A tryptophan near the N-terminus is the landmark of the site examined here, on a DUF4160 domain-containing protein from unclassified Mycoplasmatales. It lies in a short strand, which forms the binding surface together with neighbouring loops and a helical region. The binder is a nanobody of 126 residues. Every structure and every effect on binding described here is computed, and none is measured.

The target sequence is: MPTWKIGEYRFYFKAGEPLKKHEPAHIHIRGTPHGKIQFWLEKPDKKSQQEITIKKMQGRVSPEEINEIKKLVIKHKDLFLAEWNKRKAKIENR

The starting nanobody is: QVQLQESGGGLVAAGGSLRLSCAASGNTAYIDRMGWYRQAPGKERELVASITYLGKAKYADSVKGRFTISRDNAKNTVYLAMASLKPEDTAVYYCAALSPAELRDASDGEGAYNYWGQGTQVTVSS

The predicted pose of the binder on its target:
């Protein structure tokens, strides 16, 4: 599975993502020892005002970790979206 | 492509100080971890210090309290301030950088860096 080591964290997409053609882009983060976190890379629906927001958080991820990860997601958004869209194109060819 | 250029090496008396610089040029947009490694004659190359884009530093035990790593993200430059130098610090010092544009599973070792400078000699006389 492709991963990016950035800062103290690893950023990745799960096998099989996107699960469907219109799934909004999101990314998973490892390296938070007491929890897990995912961020949206785009607005998850029409009601959303912001692109880079928490999609899912399990356990405890500290405010400091959240802030660091958000900064890194923002900086690398285009890198992550390029890979997501490459995967999305494979679904469209099924 | 990223090019790394070290500067600031030289000859210094024991107890003295030096400041190494490493400037990155080329496709620098996604450079994250940068660091300094050193290799003395007859020894394996070892980590001296590393620092992430957000400023999280790590140090080898042998240099803690004497060396300080820092970076200027606007200049894509990393610095190593070396104080209280000892003859055993004599080595070639190499700058290294990770640009995660490549998709791979990275480790914390030397293999985690995909760019290296040519090295700068530091010699500490007794």

Numbering runs sequentially along each chain and follows no antibody scheme. Initially, the binder's CDR3 lies against that tryptophan, W4, and the target residues around it, while CDR1 and CDR2 span the target's G7–E8 loop and the helical surface from E68 to L79. Each variant carries one mutation in the binder and is compared with the reference, the best design up to that point.

A106G, in CDR3, leaves the predicted hold on the target tighter than that of the starting design. The alanine's backbone hydrogen-bonds to the target's R10, whereas glycine only grazes the target's M1, and a backbone hydrogen bond from binder R104 to target T3 also disappears. These losses do not explain the gain. A106G is carried forward.

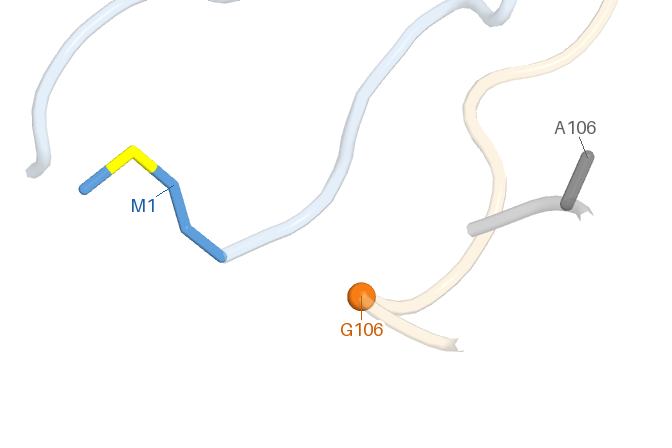
A106G beside target M1, with the old binder laid onto the new pose; close-ups show the old side chain in gray, the new in orange and target residues in blue. These views use one predicted model apiece and draw its polar contacts as dashes; some don't hold up in repeat predictions, and the text doesn't count them.

Once D32E is introduced in CDR1, the nanobody becomes a far weaker predicted binder. The aspartate rests against the target's I6 and hydrogen-bonds to the backbone of G7, but the glutamate variant cannot be placed reliably. Since the charge is unchanged, the extra methylene may be too much for a closely fitted position. D32 stays.

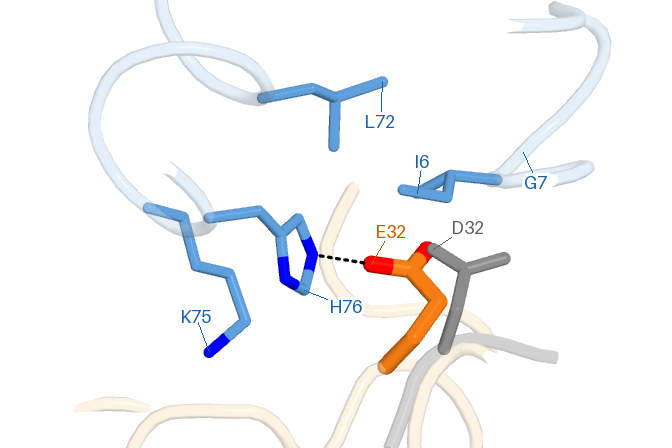
D32E with target I6, G7, L72, K75 and H76.

Benchmarked against the reference, the CDR3 variant L103I ranks far lower for predicted binding. Leucine covers the target's P2, T3, W4 and E83, while its isomer yields no trustworthy model of the complex. Shape evidently matters, and branching next to the backbone may suit this loop poorly. The mutation is discarded.

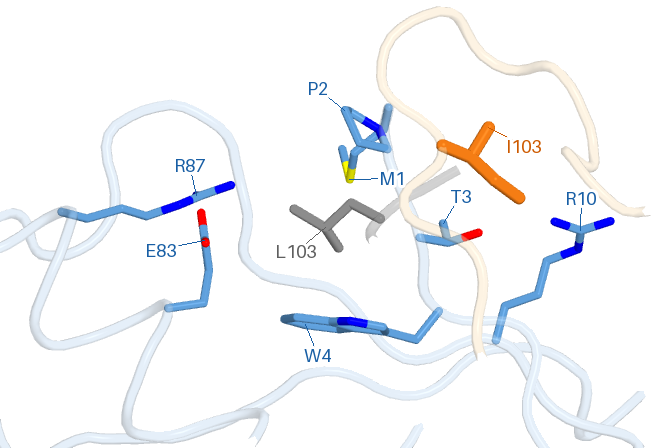
L103I laid onto the earlier design's pose, with target M1, P2, T3, W4, R10, E83 and R87.

Following G106L, the binder is expected to bind about as strongly as before. Glycine's marginal contact with the target's M1 gives way to equally marginal contacts with T3 and R10. Because a bulky residue is tolerated, the earlier advantage over alanine is unlikely to be a simple matter of space. Glycine remains.

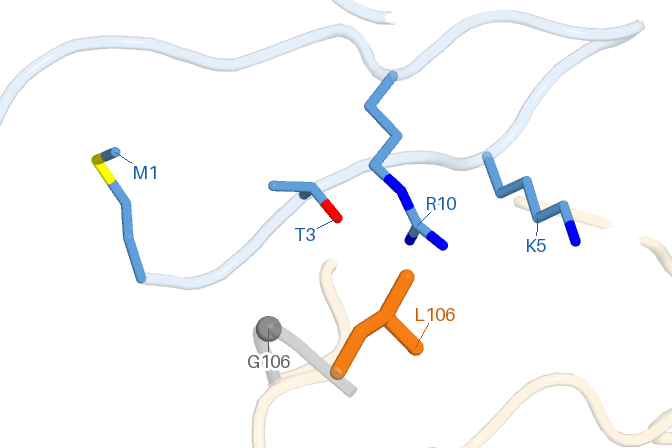
G106L with target M1, T3, K5 and R10.

When binding is assessed for Y30H, in CDR1, the variant is predicted to bind more strongly than the reference. Tyrosine lies against H76 and L79 on the target's helix. Histidine keeps this packing and adds a hydrogen bond to H76, which suggests that a compact ring with polar nitrogens better matches this partly polar surface. The variant becomes the reference.

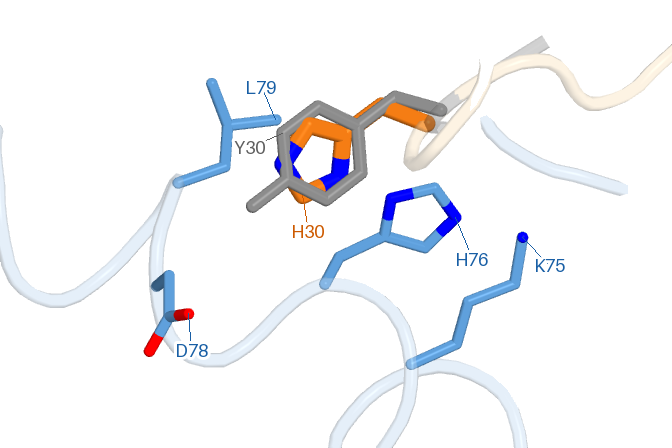
Y30H with target K75, H76, D78 and L79.

A29K, next door, leaves the modelled grip on the target tighter. Alanine offers only a backbone hydrogen bond to the target's K75; lysine preserves it and reaches the target's D78 to form a salt bridge. The binder's H30 also gains a hydrogen bond to D78 while giving up its contact with L79. Engaging this carboxylate is the likely benefit, and K29 is retained.

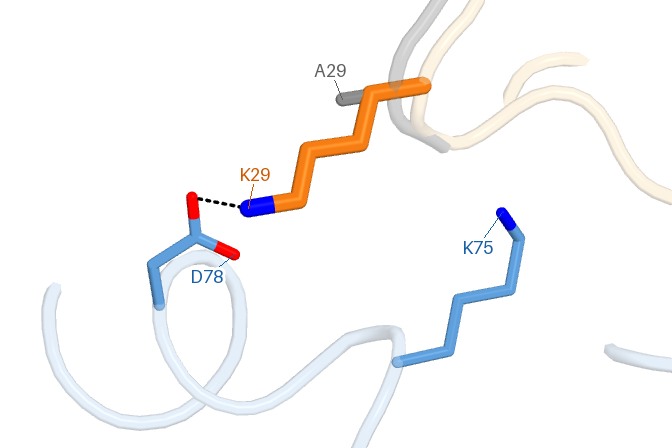
A29K with target K75 and D78.

With I31P in place, the nanobody becomes a much weaker binder in the prediction. Isoleucine only brushes the target's K75, yet the proline variant has no dependable binding arrangement. Proline restricts the backbone and lacks an amide hydrogen, so it may distort CDR1 between the contact residues H30 and D32. Isoleucine is kept.

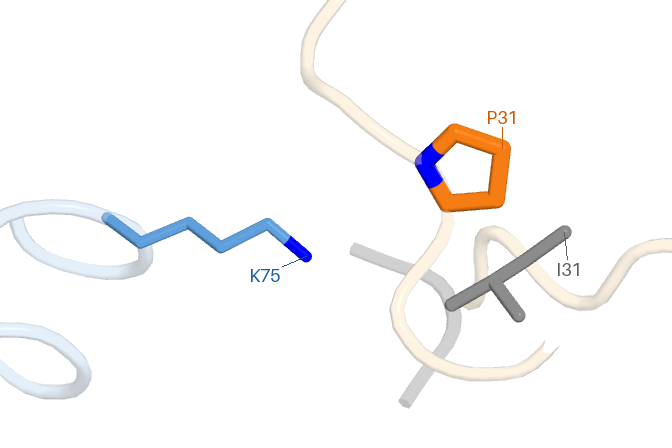
I31P with target K75.

Set against the reference, the CDR3 variant L98Q ranks about equally for computed binding. Both side chains sit at the fringe of the target's K5, so polarity here seems to matter little. The hydrogen bond from binder H30 to target D78 disappears without evident cost. The reference is unchanged.

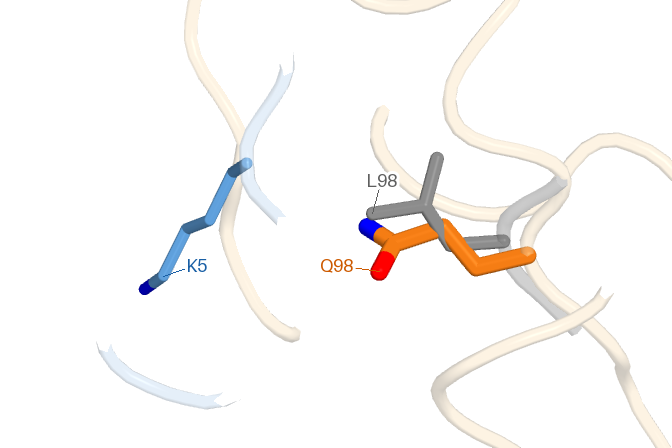
L98Q with target K5.

After H30N, the binder is predicted to bind more weakly. Asparagine reproduces histidine's hydrogen bonds to the target's H76 and D78 and its packing against H76. The binder's K29 and P100 even gain contact with D78 and H76, respectively. The contacts therefore do not account for the decline, although a preference for a small, polar ring would fit all three residues tried. H30 stays.

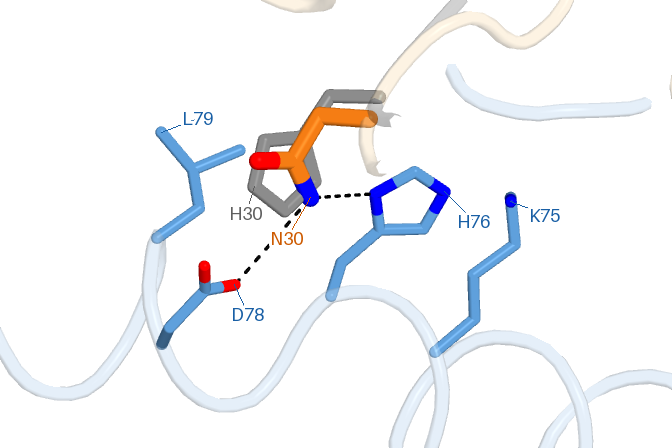
H30N with target K75, H76, D78 and L79.

Assessed for binding, the L103P variant is expected to bind more strongly than the reference. Leucine by now contacts only the target's P2 and W4, whereas proline also meets T3 and E83. In addition, binder L98 settles against target K5, and the backbone of binder A101 hydrogen-bonds to W4. Proline plausibly holds CDR3 in a shape that fits the strand while presenting its ring to the tryptophan. This variant is the new reference.

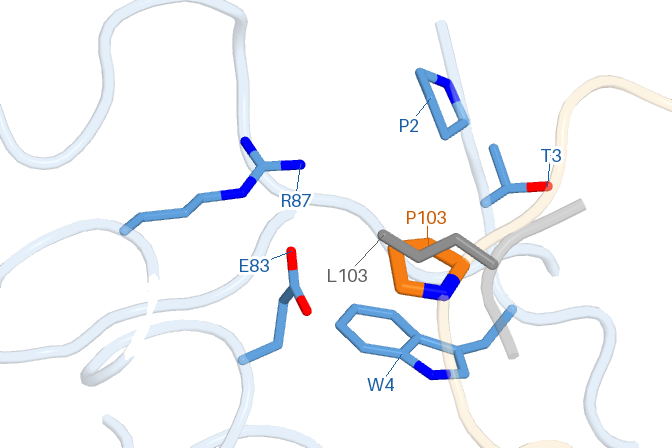
L103P with target P2, T3, W4, E83 and R87.

P103V leaves the predicted hold looser. Valine makes no lasting contact with the patch that proline covers, and hydrogen bonds from the binder's R33, A101 and S107 to the target's G7, W4 and R10, respectively, are lost. As with isoleucine, a β-branched residue appears ill-suited to this position. Proline is kept.

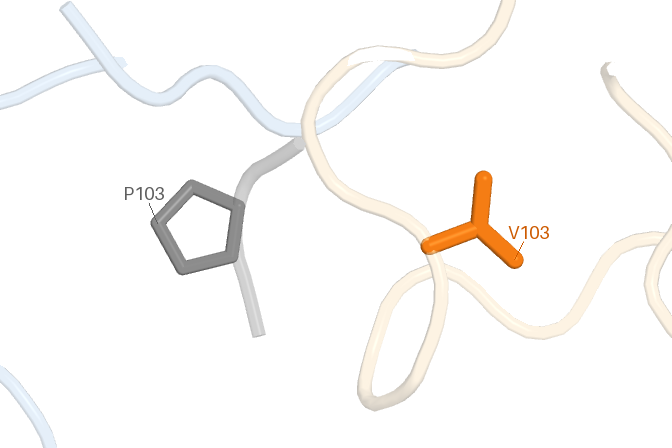
P103V, with the old binder laid onto the new pose and no target residue near enough to draw.

Once E102D is made in CDR3, the design becomes a weaker binder by computation. Glutamate only skims the target's W4, and the shorter aspartate has no persistent contact. The binder also loses the hydrogen bonds from R33 to G7 and from A101 to W4, along with L98's contact with K5. This suggests an indirect effect on how the loop sits, and E102 remains.

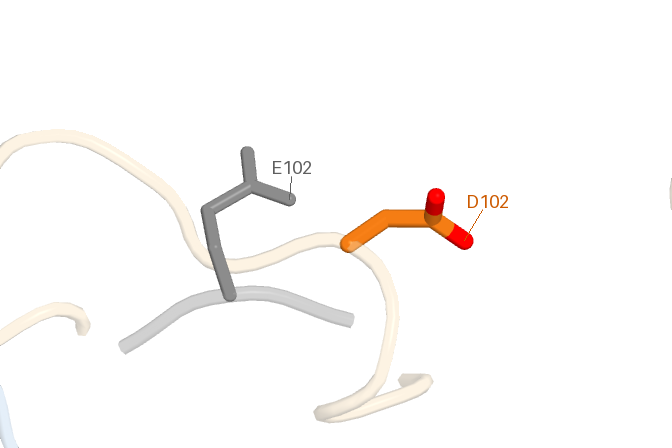
E102D, with the old binder laid onto the new pose and no target residue within drawing range.

Compared with the reference, the CDR3 variant R104N ranks lower for predicted binding. Both residues make the same main-chain hydrogen bond with the target's T3. Elsewhere, the binder's G106 and D108 gain contacts with target R10 and K5, but its K58, L98 and P100 lose theirs with target E8, K5 and L79. Arginine may help position the loop, though the local contacts give no clear cause. It is retained.

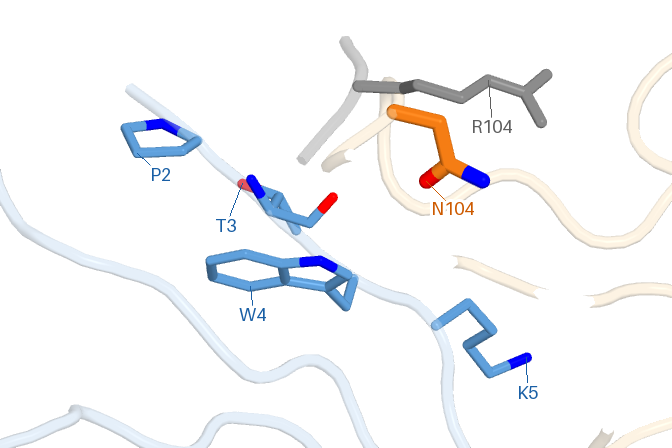
R104N with target P2, T3, W4 and K5.

Following R33K in CDR1, the binder is expected to bind less strongly. Arginine hydrogen-bonds to the backbone of the target's G7 and forms a salt bridge with E8. Lysine does neither and lies near the like-charged target K5, while the binder's L98, P100 and A101 also lose contacts. The reach and branched donor group of arginine seem to matter beyond its charge, so R33 stays.

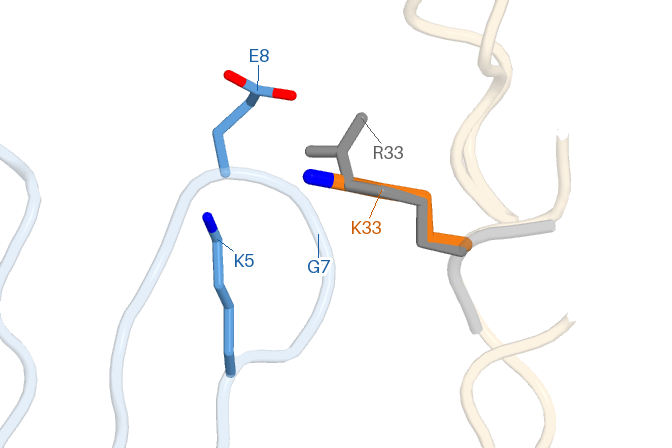
R33K with target K5, G7 and E8.

As for binding of the P103A variant, it is predicted to be far weaker than that of the reference. Alanine loses steady contact with the target's P2, T3, W4 and E83, the binder shifts position, and its K58, L98 and P100 part from target E8, K5 and L79. A methyl group probably supplies neither leucine's surface nor proline's constraint. The mutation is dropped.

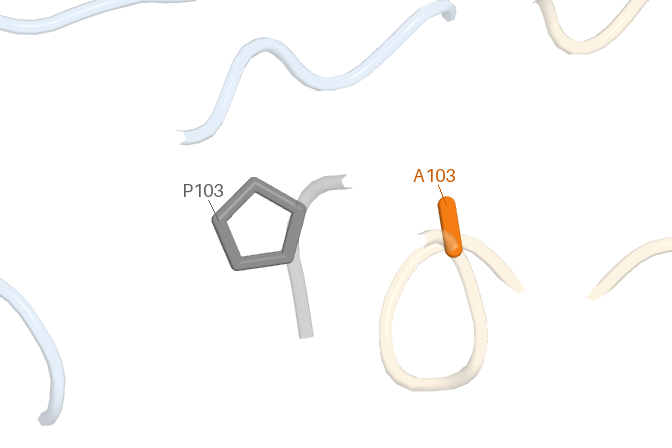
P103A, with the old binder laid onto the new pose and no target residue close enough to show.

Y53R, in CDR2, leaves the computed hold much looser. Tyrosine lies along the target's K75, and aromatic rings are good partners for lysine. Arginine still touches K75 but brings a positive charge beside it, and the backbone hydrogen bond from binder K29 to K75 is lost. Repulsion is the likely cause, and Y53 is kept.

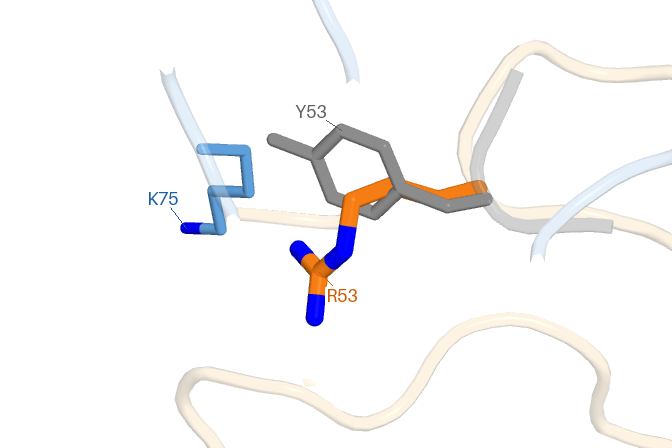
Y53R with target K75.

With P100S introduced in CDR3, the nanobody becomes a weaker predicted binder. Proline nestles against the target's W4, I6 and L79. Serine gives up L79 but adds hydrogen bonds to W4 and the backbone of K5, while the binder's A101, P103 and S107 lose contacts with target W4, E83 and R10. The new bonds apparently do not compensate, and proline remains.

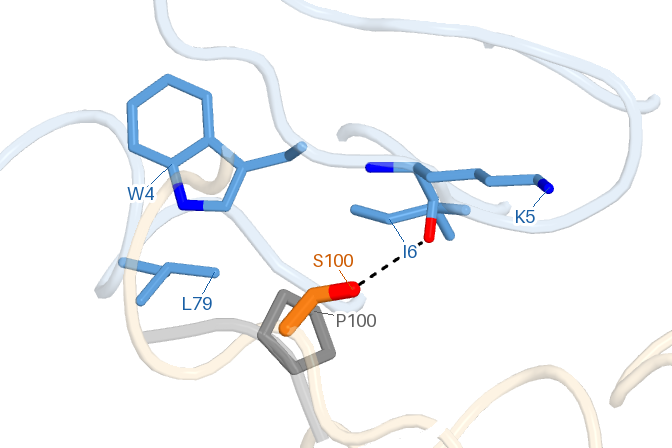
P100S with target W4, K5, I6 and L79.

Benchmarked against the reference, P100I ranks lower for modelled binding. Isoleucine keeps proline's hydrophobic partners and also reaches the target's H76, yet the binder's L98, A101 and P103 lose contacts with target K5, W4 and T3. Since polar and hydrophobic replacements both disturb the neighbours, proline probably contributes loop geometry as well as packing. P100 stays.

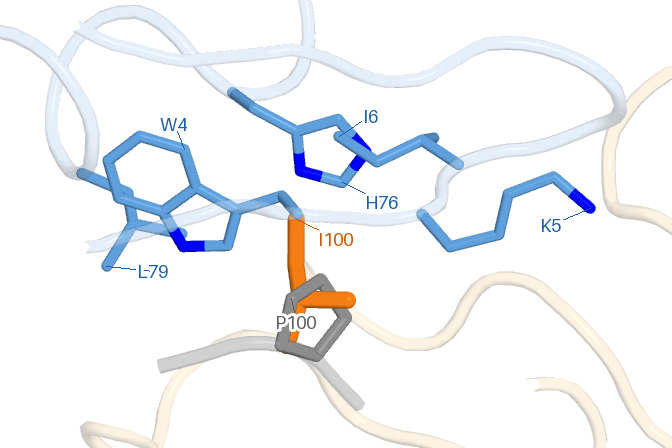
P100I with target W4, K5, I6, H76 and L79.

Following K58Q in CDR2, the binder is predicted to bind about as strongly as before. Lysine's salt bridge to the target's E8 is lost, and glutamine finds no stable partner. The bridge may be dispensable because the binder's R33 also pairs with E8. The reference keeps K58.

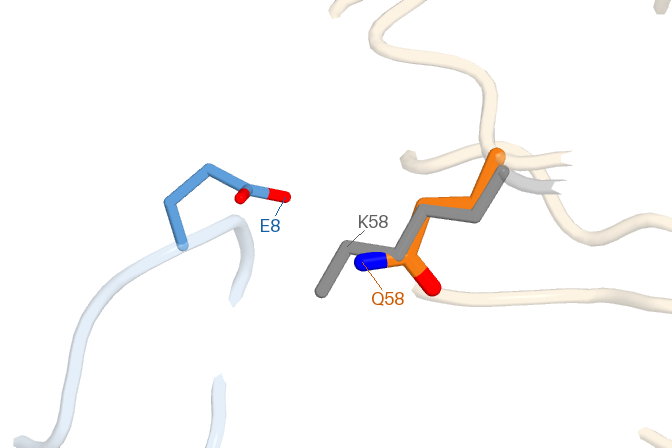
K58Q with target E8.

The best design overall combines A29K, Y30H, L103P and A106G. Its interface is modelled with confidence, and its predicted binding is far better than that of the starting nanobody.

Its sequence is: QVQLQESGGGLVAAGGSLRLSCAASGNTKHIDRMGWYRQAPGKERELVASITYLGKAKYADSVKGRFTISRDNAKNTVYLAMASLKPEDTAVYYCAALSPAEPRDGSDGEGAYNYWGQGTQVTVSS

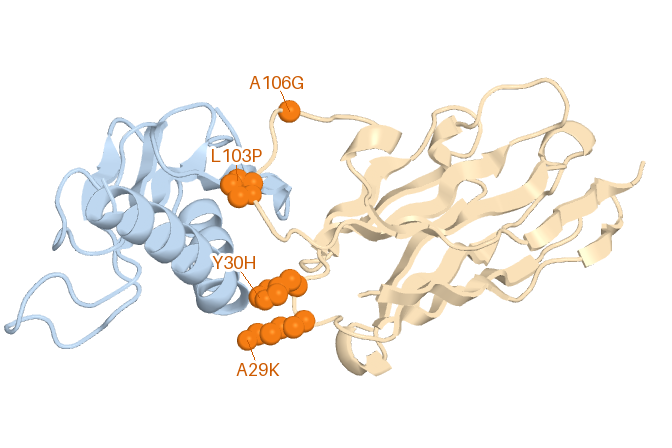
The final complex, with the target in pale blue, the binder in pale orange and side chains that differ from the start as orange spheres.

The predictions favor a binder that surrounds the target's W4 with a constrained, nonpolar CDR3, using prolines at 100 and 103 and backbone hydrogen bonds to T3 and W4. At the target's I6–E8 segment, they favor a short aspartate at binder position 32 and arginine at 33. On the helix, they favor lysine at 29 for the target's D78, histidine at 30 for H76 and D78, and tyrosine at 53 against K75. Binder positions 58, 98 and 106 tolerate the glutamine or leucine replacements tried, although glycine is preferred to alanine at 106. The changes predicted to cost most are a positive charge at 53, proline at 31, glutamate at 32, and isoleucine or alanine at 103. Valine at 103, serine or isoleucine at 100, and replacement of E102 by aspartate or R104 by asparagine are also disfavored, suggesting that the shape of CDR3 matters alongside its direct contacts.